Student: Which part of GrpE does this nanobody cover? These are the two chains I have.
Target, GrpE protein from Eubacteriales: MNLIGKWKVKELPVYPEPGKMIFVAVEDFPKYITDEDLLNDYMQQASFIYEFCEDGTVETMMPIPEEMMEKAKEQGAKIKGNYGVIDTTVWKEEDGKIFYDTKINGTVMDEPVSSFAEIKEAEDGTIRFNAGFTVLERV
Starting nanobody: EVQLVESGGGLVQTGDSLRLSCAASGSTSTFLWMAWFRQAPGKQRELVARVNLLGVTNYADFAKVRFTISRDTAKQTVYLQMSSLRPEDTAVYYCAVKRVTITYWGQGTQVTVSS

In silico complex, binder last:
């Protein structure tokens, strides 16, 4: 399994009723999300690109409108083409498995648990990121 | 891990001003947005104001005229300037920040406005 490269959002979770979660493709968001502010938030999340880099980093990138590029640079954003890096984490390979750092710390029975989560590629080529709540596909 | 420390709350009189501050530590990420929410006793927590990483702001209707949100990205700090305070502004004010998909909350700072 080689994760190097760019990944785009395919699906995000939607909650049509309390206690029910379904994954909805980006093009279908308007069918399930009627609140305008929530739809805009989902569309923003769906615009992110995730890049697995050979140096062991995973970068989350947000598109930057051309008119905002200079402001983003002034505020210290790392720029890659028309994108700004908004988050960086790490991935590693151990025993033929690939893990990434969720940056979520916790305990089970008062013992700390690793913040790393395994990434598995599904048969359709998708992966789960962000604690399983973001379905990604290759660009 | 992200930790949020609010400050600047207190007891003031009607018509006074206050400036709330919230410093985020434990993260090198750029937050998508930083925000202030408030919760009065017996009421639901409500948005006061939010500012995203590009400087775009959103205000609740009650805050549009009297409150100003700003952020200092270099200090990872968000501010709420509150002017012309009224007794109905009495609440616990909470700082919140969003990193990609995760929202982090502060423990809150009390603002009390006396007649």
């Amino acid at each position: 399994m080689n994760l190097i490269g760019k990944w785009k959002v395919k699906e995000l979770p939607v909650y049509p009723e309390p206690g029910k979660m379904i994954f909805v493709a980006v093009e279908d968001f308007p069918k399930y999300i009627t609140d305008e502010d929530l739809l805009n938030d989902y569309m923003q999340q769906a615009s992110f690109i995730y890049e697995f880099c050979e140096d062991g980093t995973v970068e989350t990138m947000m598109p930057i409108p051309e008119e905002m590029m200079e402001k983003a640079k002034e505020q210290g954003a790392k720029i890659k083409g028309n994108y700004g890096v908004i988050d960086t984490t790490v991935w590693k390979e151990e025993d033929g498995k690939i893990f990434y750092d969720t940056k979520i710390n916790g305990t089970v029975m008062d013992e700390p648990v690793s913040s790393f989560a395994e990434i598995k590629e599904a048969e359709d080529g998708t992966i789960r990121f962000n604690a399983g709540f973001t379905v990604l596909e290759r660009v | 891990e992200v930790q949020l420390v609010e400050s600047g709350g207190g007891l003031v009189q009607t018509g006074d001003s206050l400036r709330l501050s919230c410093a985020a530590s434990g993260s090198t990420s750029t937050f998508l947005w930083m925000a202030w929410f408030r919760q009065a006793p017996g009421k639901q927590r409500e948005l006061v104001a939010r500012v995203n990483l590009l400087g775009v702001t959103n205000y609740a209707d009650f805050a549009k005229v009297r409150f100003t949100i700003s952020r200092d990205t270099a200090k990872q700090t968000v501010y709420l300037q509150m002017s012309s305070l009224r007794p109905e502004d009495t609440a616990v004010y909470y700082c919140a920040v969003k990193r990609v998909t995760i929202t982090y909350w502060g423990q809150g700072t009390q603002v009390t406005v006396s007649s």

Tutor: The surface is mixed. Helices supply Asp41, Gln44, Gln45, Met68, Lys71 and Ala72; strands supply Met62, Ile86 and Asp87; loops add Phe48, Gly76, Ala77, Lys103 and Asn130. So greasy patches sit beside two acids and a few polar or basic groups. Every structure and every effect on binding discussed here is computed, not measured. For the starting nanobody, our first reference, the model settles on no trustworthy placement.

Student: Following arginine 99 to tyrosine and valine 100 to leucine, both in CDR3, how does the binder compare with the reference?

Tutor: It is predicted to bind worse, so the reference stays. Neither the old nor the new side chains have a reliable position against the target, so the contacts can't say why.

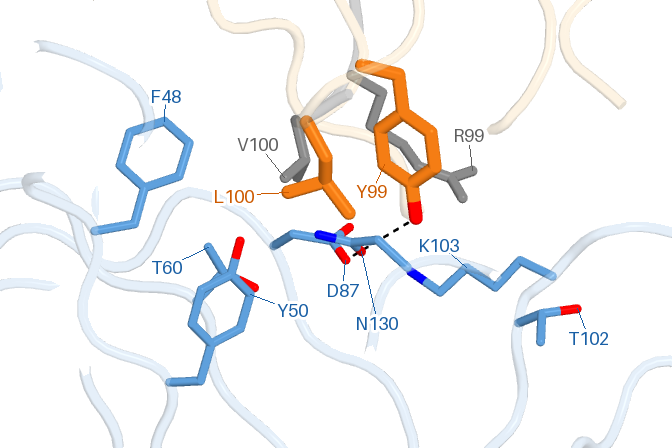
Arginine 99 to tyrosine and valine 100 to leucine, old side chains gray and new ones orange, near the target's Phe48, Asp87 and Lys103 in blue. These views use one predicted model apiece and draw its polar contacts as dashes; the text counts only contacts that most of the models share.

Student: Would asparagine 58 to glutamate in CDR2, with lysine 98 to isoleucine in CDR3, hurt how the binder sticks?

Tutor: Yes, it's predicted to hurt, and neither edit is kept. There is still no dependable placement. One possible reason is charge: the pair removes a positive group and adds a negative one, facing a surface that includes Asp41 and Asp87.

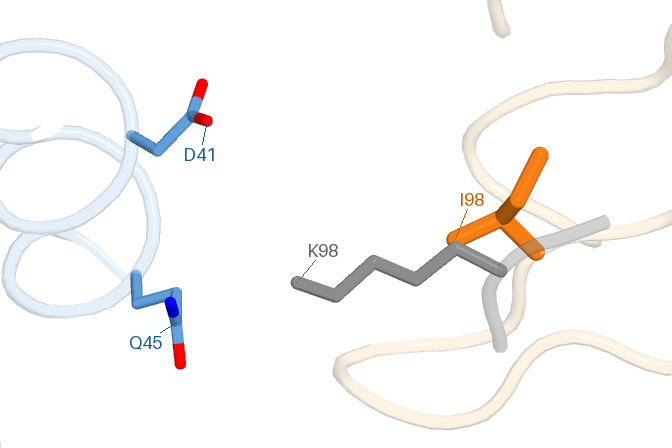
Lysine 98 to isoleucine, shown with the target's Asp41 and Gln45.

Student: Should threonine 30 to isoleucine and leucine 32 to valine, both in CDR1, go into the affinity-maturation round?

Tutor: Yes; together they seem to boost predicted binding by a large margin, and both carry forward. A usable pose now appears. The binder's Ile30 lies against the target's Ala77 and Ile86 and shares a backbone-to-backbone hydrogen bond with Ile86. Val32 makes only marginal contact with Gln44, Phe48 and Ile86. Isoleucine's greasy side chain probably suits its neighbors better than threonine's, though the two edits aren't separated.

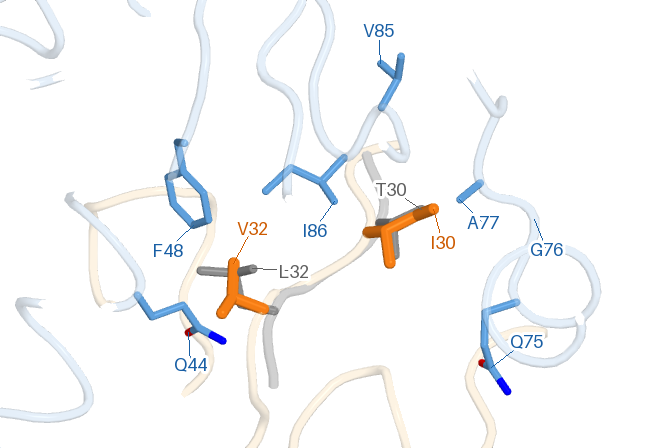
Threonine 30 to isoleucine and leucine 32 to valine, beside the target's Ala77, Ile86, Gln44 and Phe48.

Student: Would serine 29 to asparagine in CDR1, plus leucine 53 to tyrosine in CDR2, disrupt binding to the target?

Tutor: Yes, binding is predicted to weaken, and the reference stands. Ser29 hydrogen-bonds to the target's Asp87; Asn29 only grazes Ile86, Asp87 and Thr88. Tyr53 stays against Met62, as Leu53 does. Val32 also gains Met62, and the backbone of Leu54 gains a hydrogen bond to Lys71. Losing the Asp87 bond may outweigh those gains.

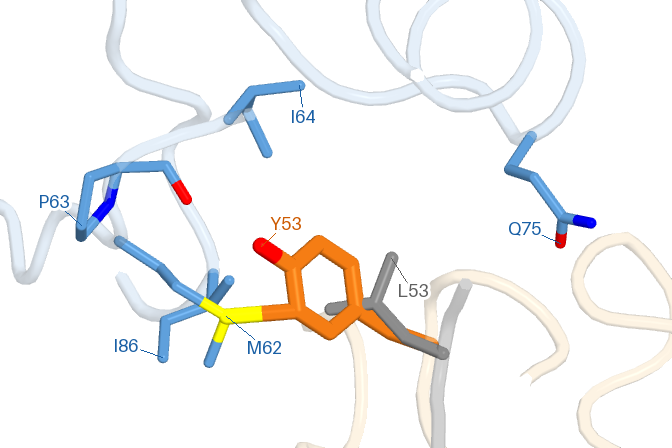
Leucine 53 to tyrosine, with the target's Met62, Gln75 and Ile86.

Student: Following asparagine 52 to serine in CDR2 and lysine 98 to arginine in CDR3, how does the binder compare with the reference?

Tutor: It is predicted to bind better, and both edits are carried forward. Residue 52 has no steady contact with the target either way. Residue 98 forms a salt bridge with Asp41 as lysine and again as arginine, since both are positive. Leu54 now also reaches Met62. Those contacts leave most of the gain unexplained.

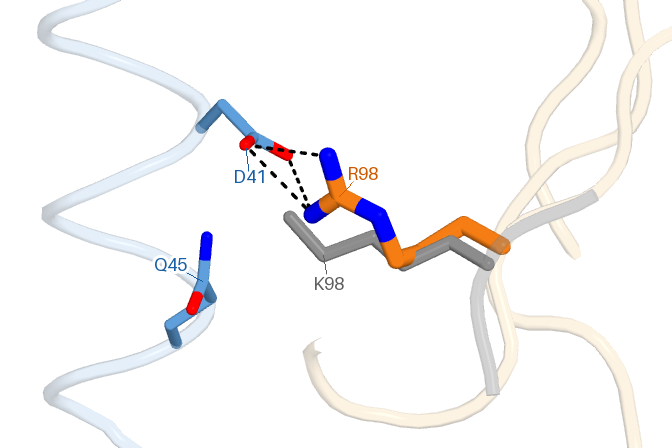
Lysine 98 to arginine, facing the target's Asp41 and Gln45.

Student: Would isoleucine 30 to threonine in CDR1, with threonine 101 to serine in CDR3, hurt how this binder sticks?

Tutor: Yes, it's predicted to hurt badly, so the reference is unchanged. Thr30 keeps the backbone hydrogen bond and side-chain contact with Ile86 but loses Gly76 and Ala77. Ser101 makes the same faint contacts as Thr101, with Gln45, Asn130 and Thr134. Elsewhere, Leu53 and Thr73 let go of Gln75, while Leu54's backbone gains a bond to Lys71. The likeliest cause is the lost greasy surface at position 30.

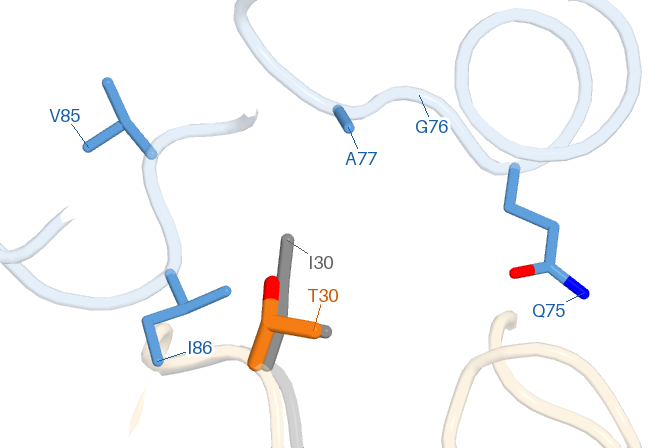
Isoleucine 30 to threonine, near the target's Gly76, Ala77 and Ile86.

Student: Should tryptophan 33 to serine in CDR1 and valine 100 to methionine in CDR3 go into the affinity-maturation round?

Tutor: No; the pair seems to undermine predicted binding severely, and neither is kept. In the reference, Trp33 hydrogen-bonds to Asp41, and Val100 nestles against Phe48, Thr60 and Asp87. The variant has no pose to trust. Serine is far smaller than tryptophan, which may leave a gap, but methionine could be equally to blame.

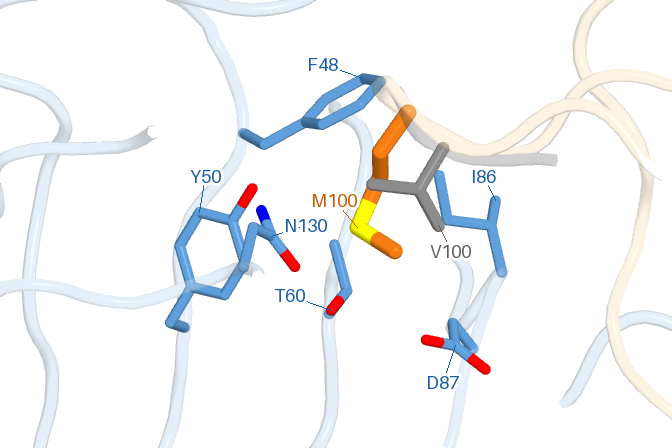
Valine 100 to methionine, with the target's Phe48, Thr60 and Asp87.

Student: Would serine 29 to tyrosine in CDR1 and leucine 54 to glutamine in CDR2 disrupt binding?

Tutor: Yes, predicted binding is strongly disrupted, and the reference holds. It has Ser29 bonded to Asp87 and Leu54 against Met62, Met68 and Ala72. Neither replacement has a reliable position. Glutamine is polar, so it is probably a poor match for that greasy trio; tyrosine's share of the damage is unknown.

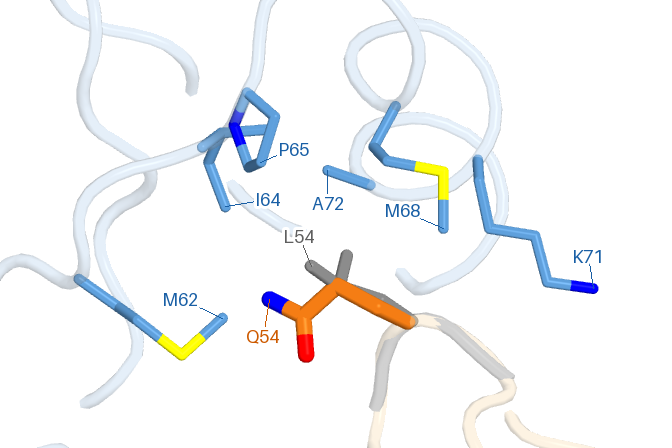
Leucine 54 to glutamine, laid onto the earlier design's pose, around the target's Met62, Met68 and Ala72.

Student: Following isoleucine 30 to threonine in CDR1 and arginine 98 to threonine in CDR3, how does the binder compare?

Tutor: It is predicted to bind far worse than the reference, which stays in place. At stake are Ile30's contacts with Gly76, Ala77 and Ile86, and Arg98's salt bridge with Asp41. The model no longer places the binder with confidence. Threonine carries no charge, so it can't replace that salt bridge, a plausible part of the loss.

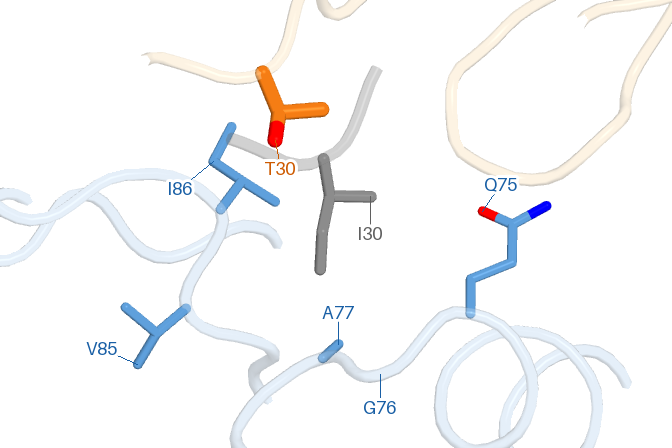
Isoleucine 30 to threonine, this time paired with an edit at 98, beside the target's Ala77 and Ile86.

Student: Would leucine 53 to glutamine in CDR2 and threonine 101 to asparagine in CDR3 hurt how it sticks?

Tutor: Yes, a large loss is predicted, and both are dropped. Leu53 sits against Met62 and Gln75, whereas Thr101 has only light contact with Gln45, Asn130 and Thr134. The variant's pose can't be relied on. Glutamine's polarity may suit Met62 poorly, but the edits aren't tested apart.

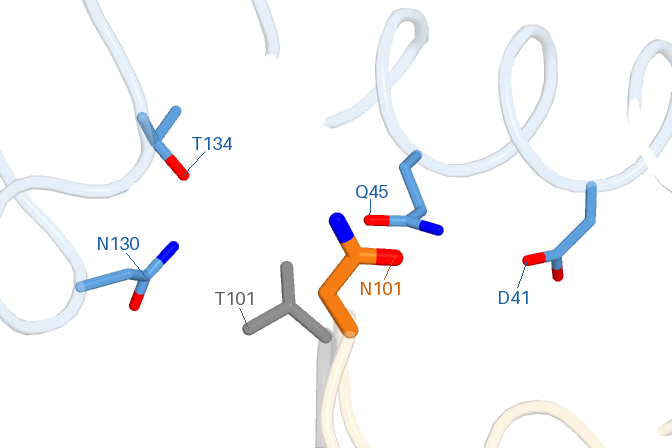
Threonine 101 to asparagine, laid onto the earlier design's pose, near the target's Gln45, Asn130 and Thr134.

Student: Should leucine 53 to proline in CDR2 and arginine 98 to tyrosine in CDR3 go into the next round?

Tutor: No; they seem to undermine predicted binding heavily, so the reference remains. Leu53's contacts with Met62 and Gln75 and Arg98's salt bridge with Asp41 are no longer seen in any dependable pose. Tyrosine is aromatic but uncharged, so losing the attraction to Asp41 probably matters.

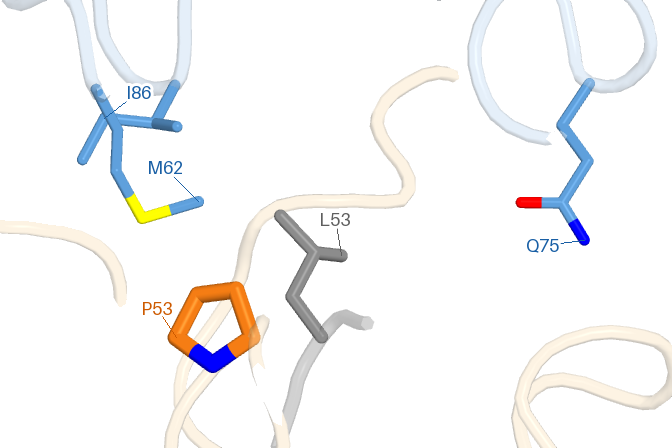
Leucine 53 to proline, with the target's Met62, Gln75 and Ile86.

Student: Would arginine 98 to methionine and threonine 101 to valine, both in CDR3, disrupt binding?

Tutor: Yes, predicted binding is badly disrupted, and neither edit carries over. Methionine has length but no charge to offer Asp41, which is the simplest suspect. Valine 101 can't be judged here, because the model finds no firm placement for either new residue.

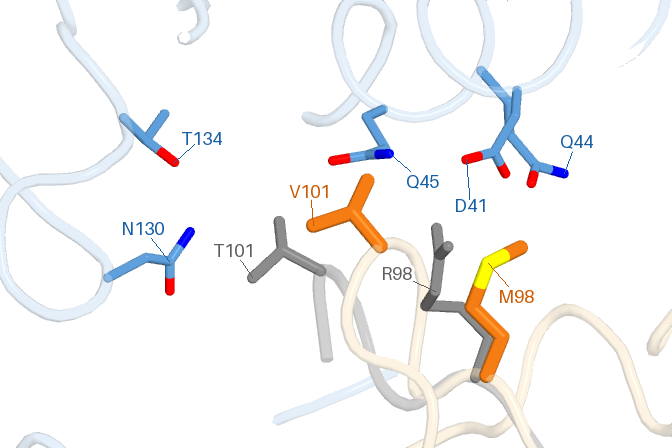
Arginine 98 to methionine and threonine 101 to valine, laid onto the earlier design's pose, by the target's Asp41, Gln45 and Asn130.

Student: Following valine 32 to isoleucine in CDR1 and threonine 101 to valine in CDR3, how does the binder compare with the reference?

Tutor: It is predicted to bind comparably, so the reference is kept. Ile32 settles against Ile86 but gives up Val32's slight contacts with Gln44, Phe48 and Met62. Val101 sits more firmly on Gln45 and Asn130 than Thr101, without touching Thr134. These gains and losses may roughly cancel.

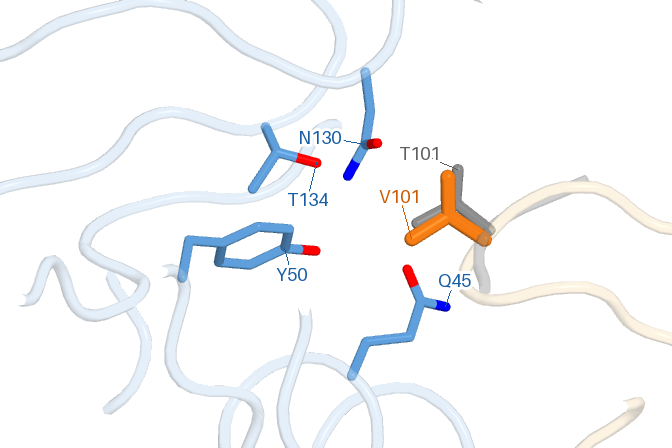
Threonine 101 to valine, paired with an edit at 32, near the target's Gln45, Asn130 and Thr134.

Student: Would valine 56 to glycine in CDR2 and threonine 101 to valine in CDR3 hurt how this binder sticks?

Tutor: No, it should help, and both edits join the reference. Residue 56 has no steady contact before or after. Val101 again rests on Gln45 and Asn130, and Arg99 now also lies along Lys103. The firmer contact at 101 may contribute, but the same edit beside isoleucine 32 brings no predicted gain, so the credit stays open.

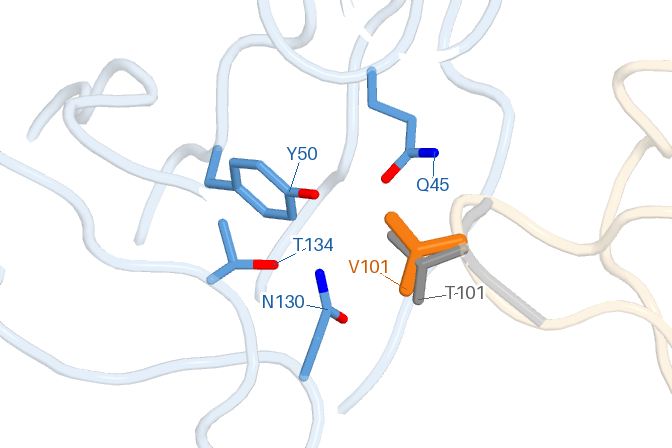
Threonine 101 to valine, paired with an edit at 56, near the target's Gln45, Tyr50 and Asn130.

Student: Should serine 29 to alanine in CDR1 and arginine 98 to threonine in CDR3 go into the affinity-maturation round?

Tutor: No; predicted binding seems to collapse, and the reference stays. Ser29's hydrogen bond to Asp87 and Arg98's salt bridge with Asp41 both vanish along with any trustworthy pose. Alanine's side chain can't hydrogen-bond and threonine has no charge, so each acid probably loses a partner.

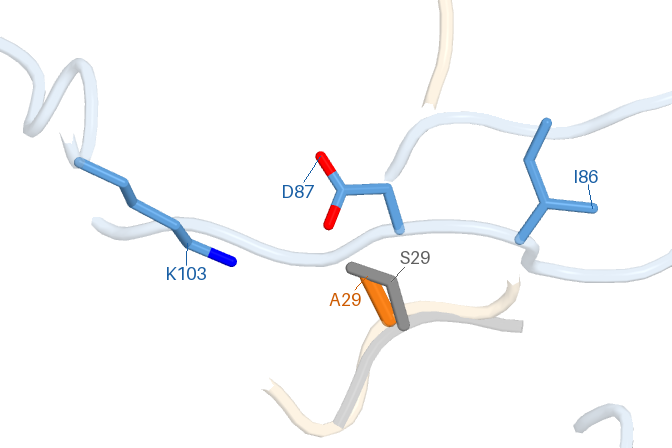
Serine 29 to alanine, facing the target's Asp87, with Ile86 and Lys103 nearby.

Student: Would serine 29 to leucine in CDR1 and leucine 54 to valine in CDR2 disrupt binding?

Tutor: Yes, it is predicted to bind worse, and neither edit is kept. Leu29 has no steady contact, so the bond to Asp87 is gone. Val54 still meets Met68 and Ala72 but not Met62, perhaps because it is shorter. Ile30 loses its backbone bond with Ile86, Val101 loses Gln45, and Arg99 now sits near Lys103 as an unfavorable like charge. Val100 gains Ile86.

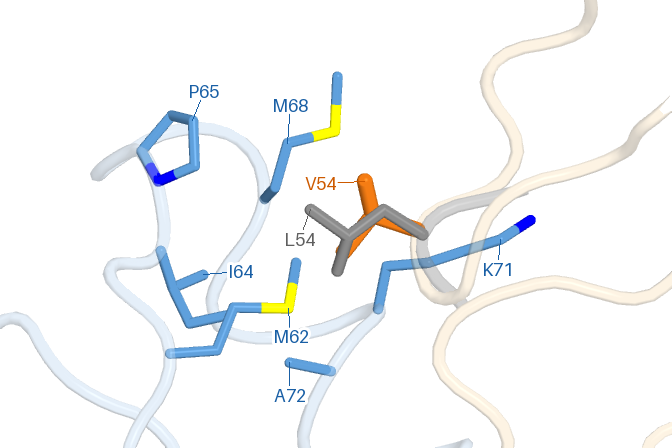
Leucine 54 to valine, around the target's Met62, Met68 and Ala72.

Student: Following tryptophan 33 to tyrosine in CDR1 and arginine 99 to glutamine in CDR3, how does the binder compare?

Tutor: It is predicted to bind far worse, so the reference stands. Tyr33 grazes Asp41 just as Trp33 does. Arg99 has a salt bridge with Asp87 and contact with Lys103; Gln99 keeps only a hydrogen bond to Asp87. Val100 gains Ile86. The missing positive charge is a likely factor, though tyrosine isn't cleared.

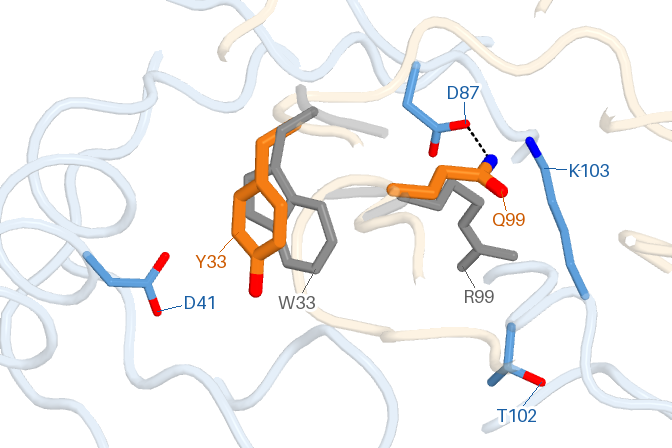
Tryptophan 33 to tyrosine and arginine 99 to glutamine, near the target's Asp41, Asp87 and Lys103.

Student: So which design ends up best?

Tutor: The one carrying isoleucine 30, valine 32, serine 52, glycine 56, arginine 98 and valine 101. It is predicted to bind far better than the start, with moderate confidence in its interface.
Final nanobody: EVQLVESGGGLVQTGDSLRLSCAASGSTSIFVWMAWFRQAPGKQRELVARVSLLGGTNYADFAKVRFTISRDTAKQTVYLQMSSLRPEDTAVYYCAVRRVVITYWGQGTQVTVSS

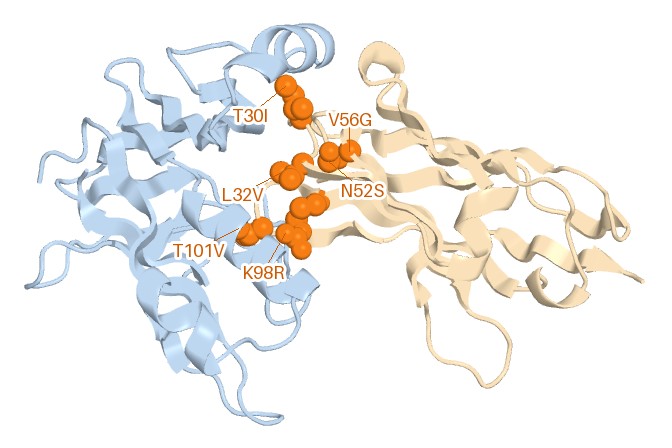
The whole final complex, target pale blue and binder pale orange, with side chains that differ from the start as orange spheres.

Student: What does this target want from a binder?

Tutor: The predictions favor positive charge facing the acids: arginine 98 for Asp41 and arginine 99 for Asp87. Uncharged replacements at either position appear only in losing variants. They also favor a small serine at 29, bonded to Asp87; asparagine, tyrosine, alanine and leucine all come with losses there.

Greasy side chains of the right size suit the rest. Isoleucine 30 covers Gly76, Ala77 and Ile86, leucine 53 meets Met62 and Gln75, and leucine 54 fills in by Met62, Met68 and Ala72. Valine 100 sits by Phe48, Thr60 and Asp87, and both longer replacements tried there lose. Valine 101 looks acceptable and perhaps helpful, while position 32 seems to tolerate valine or isoleucine. Tryptophan 33 is best left alone.

So avoid polar residues at 30 and 54, proline, glutamine or tyrosine at 53, and loss of charge at 98 or 99. Hold all this loosely: every variant changes two residues at once, so no single edit is proven responsible, even within the predictions.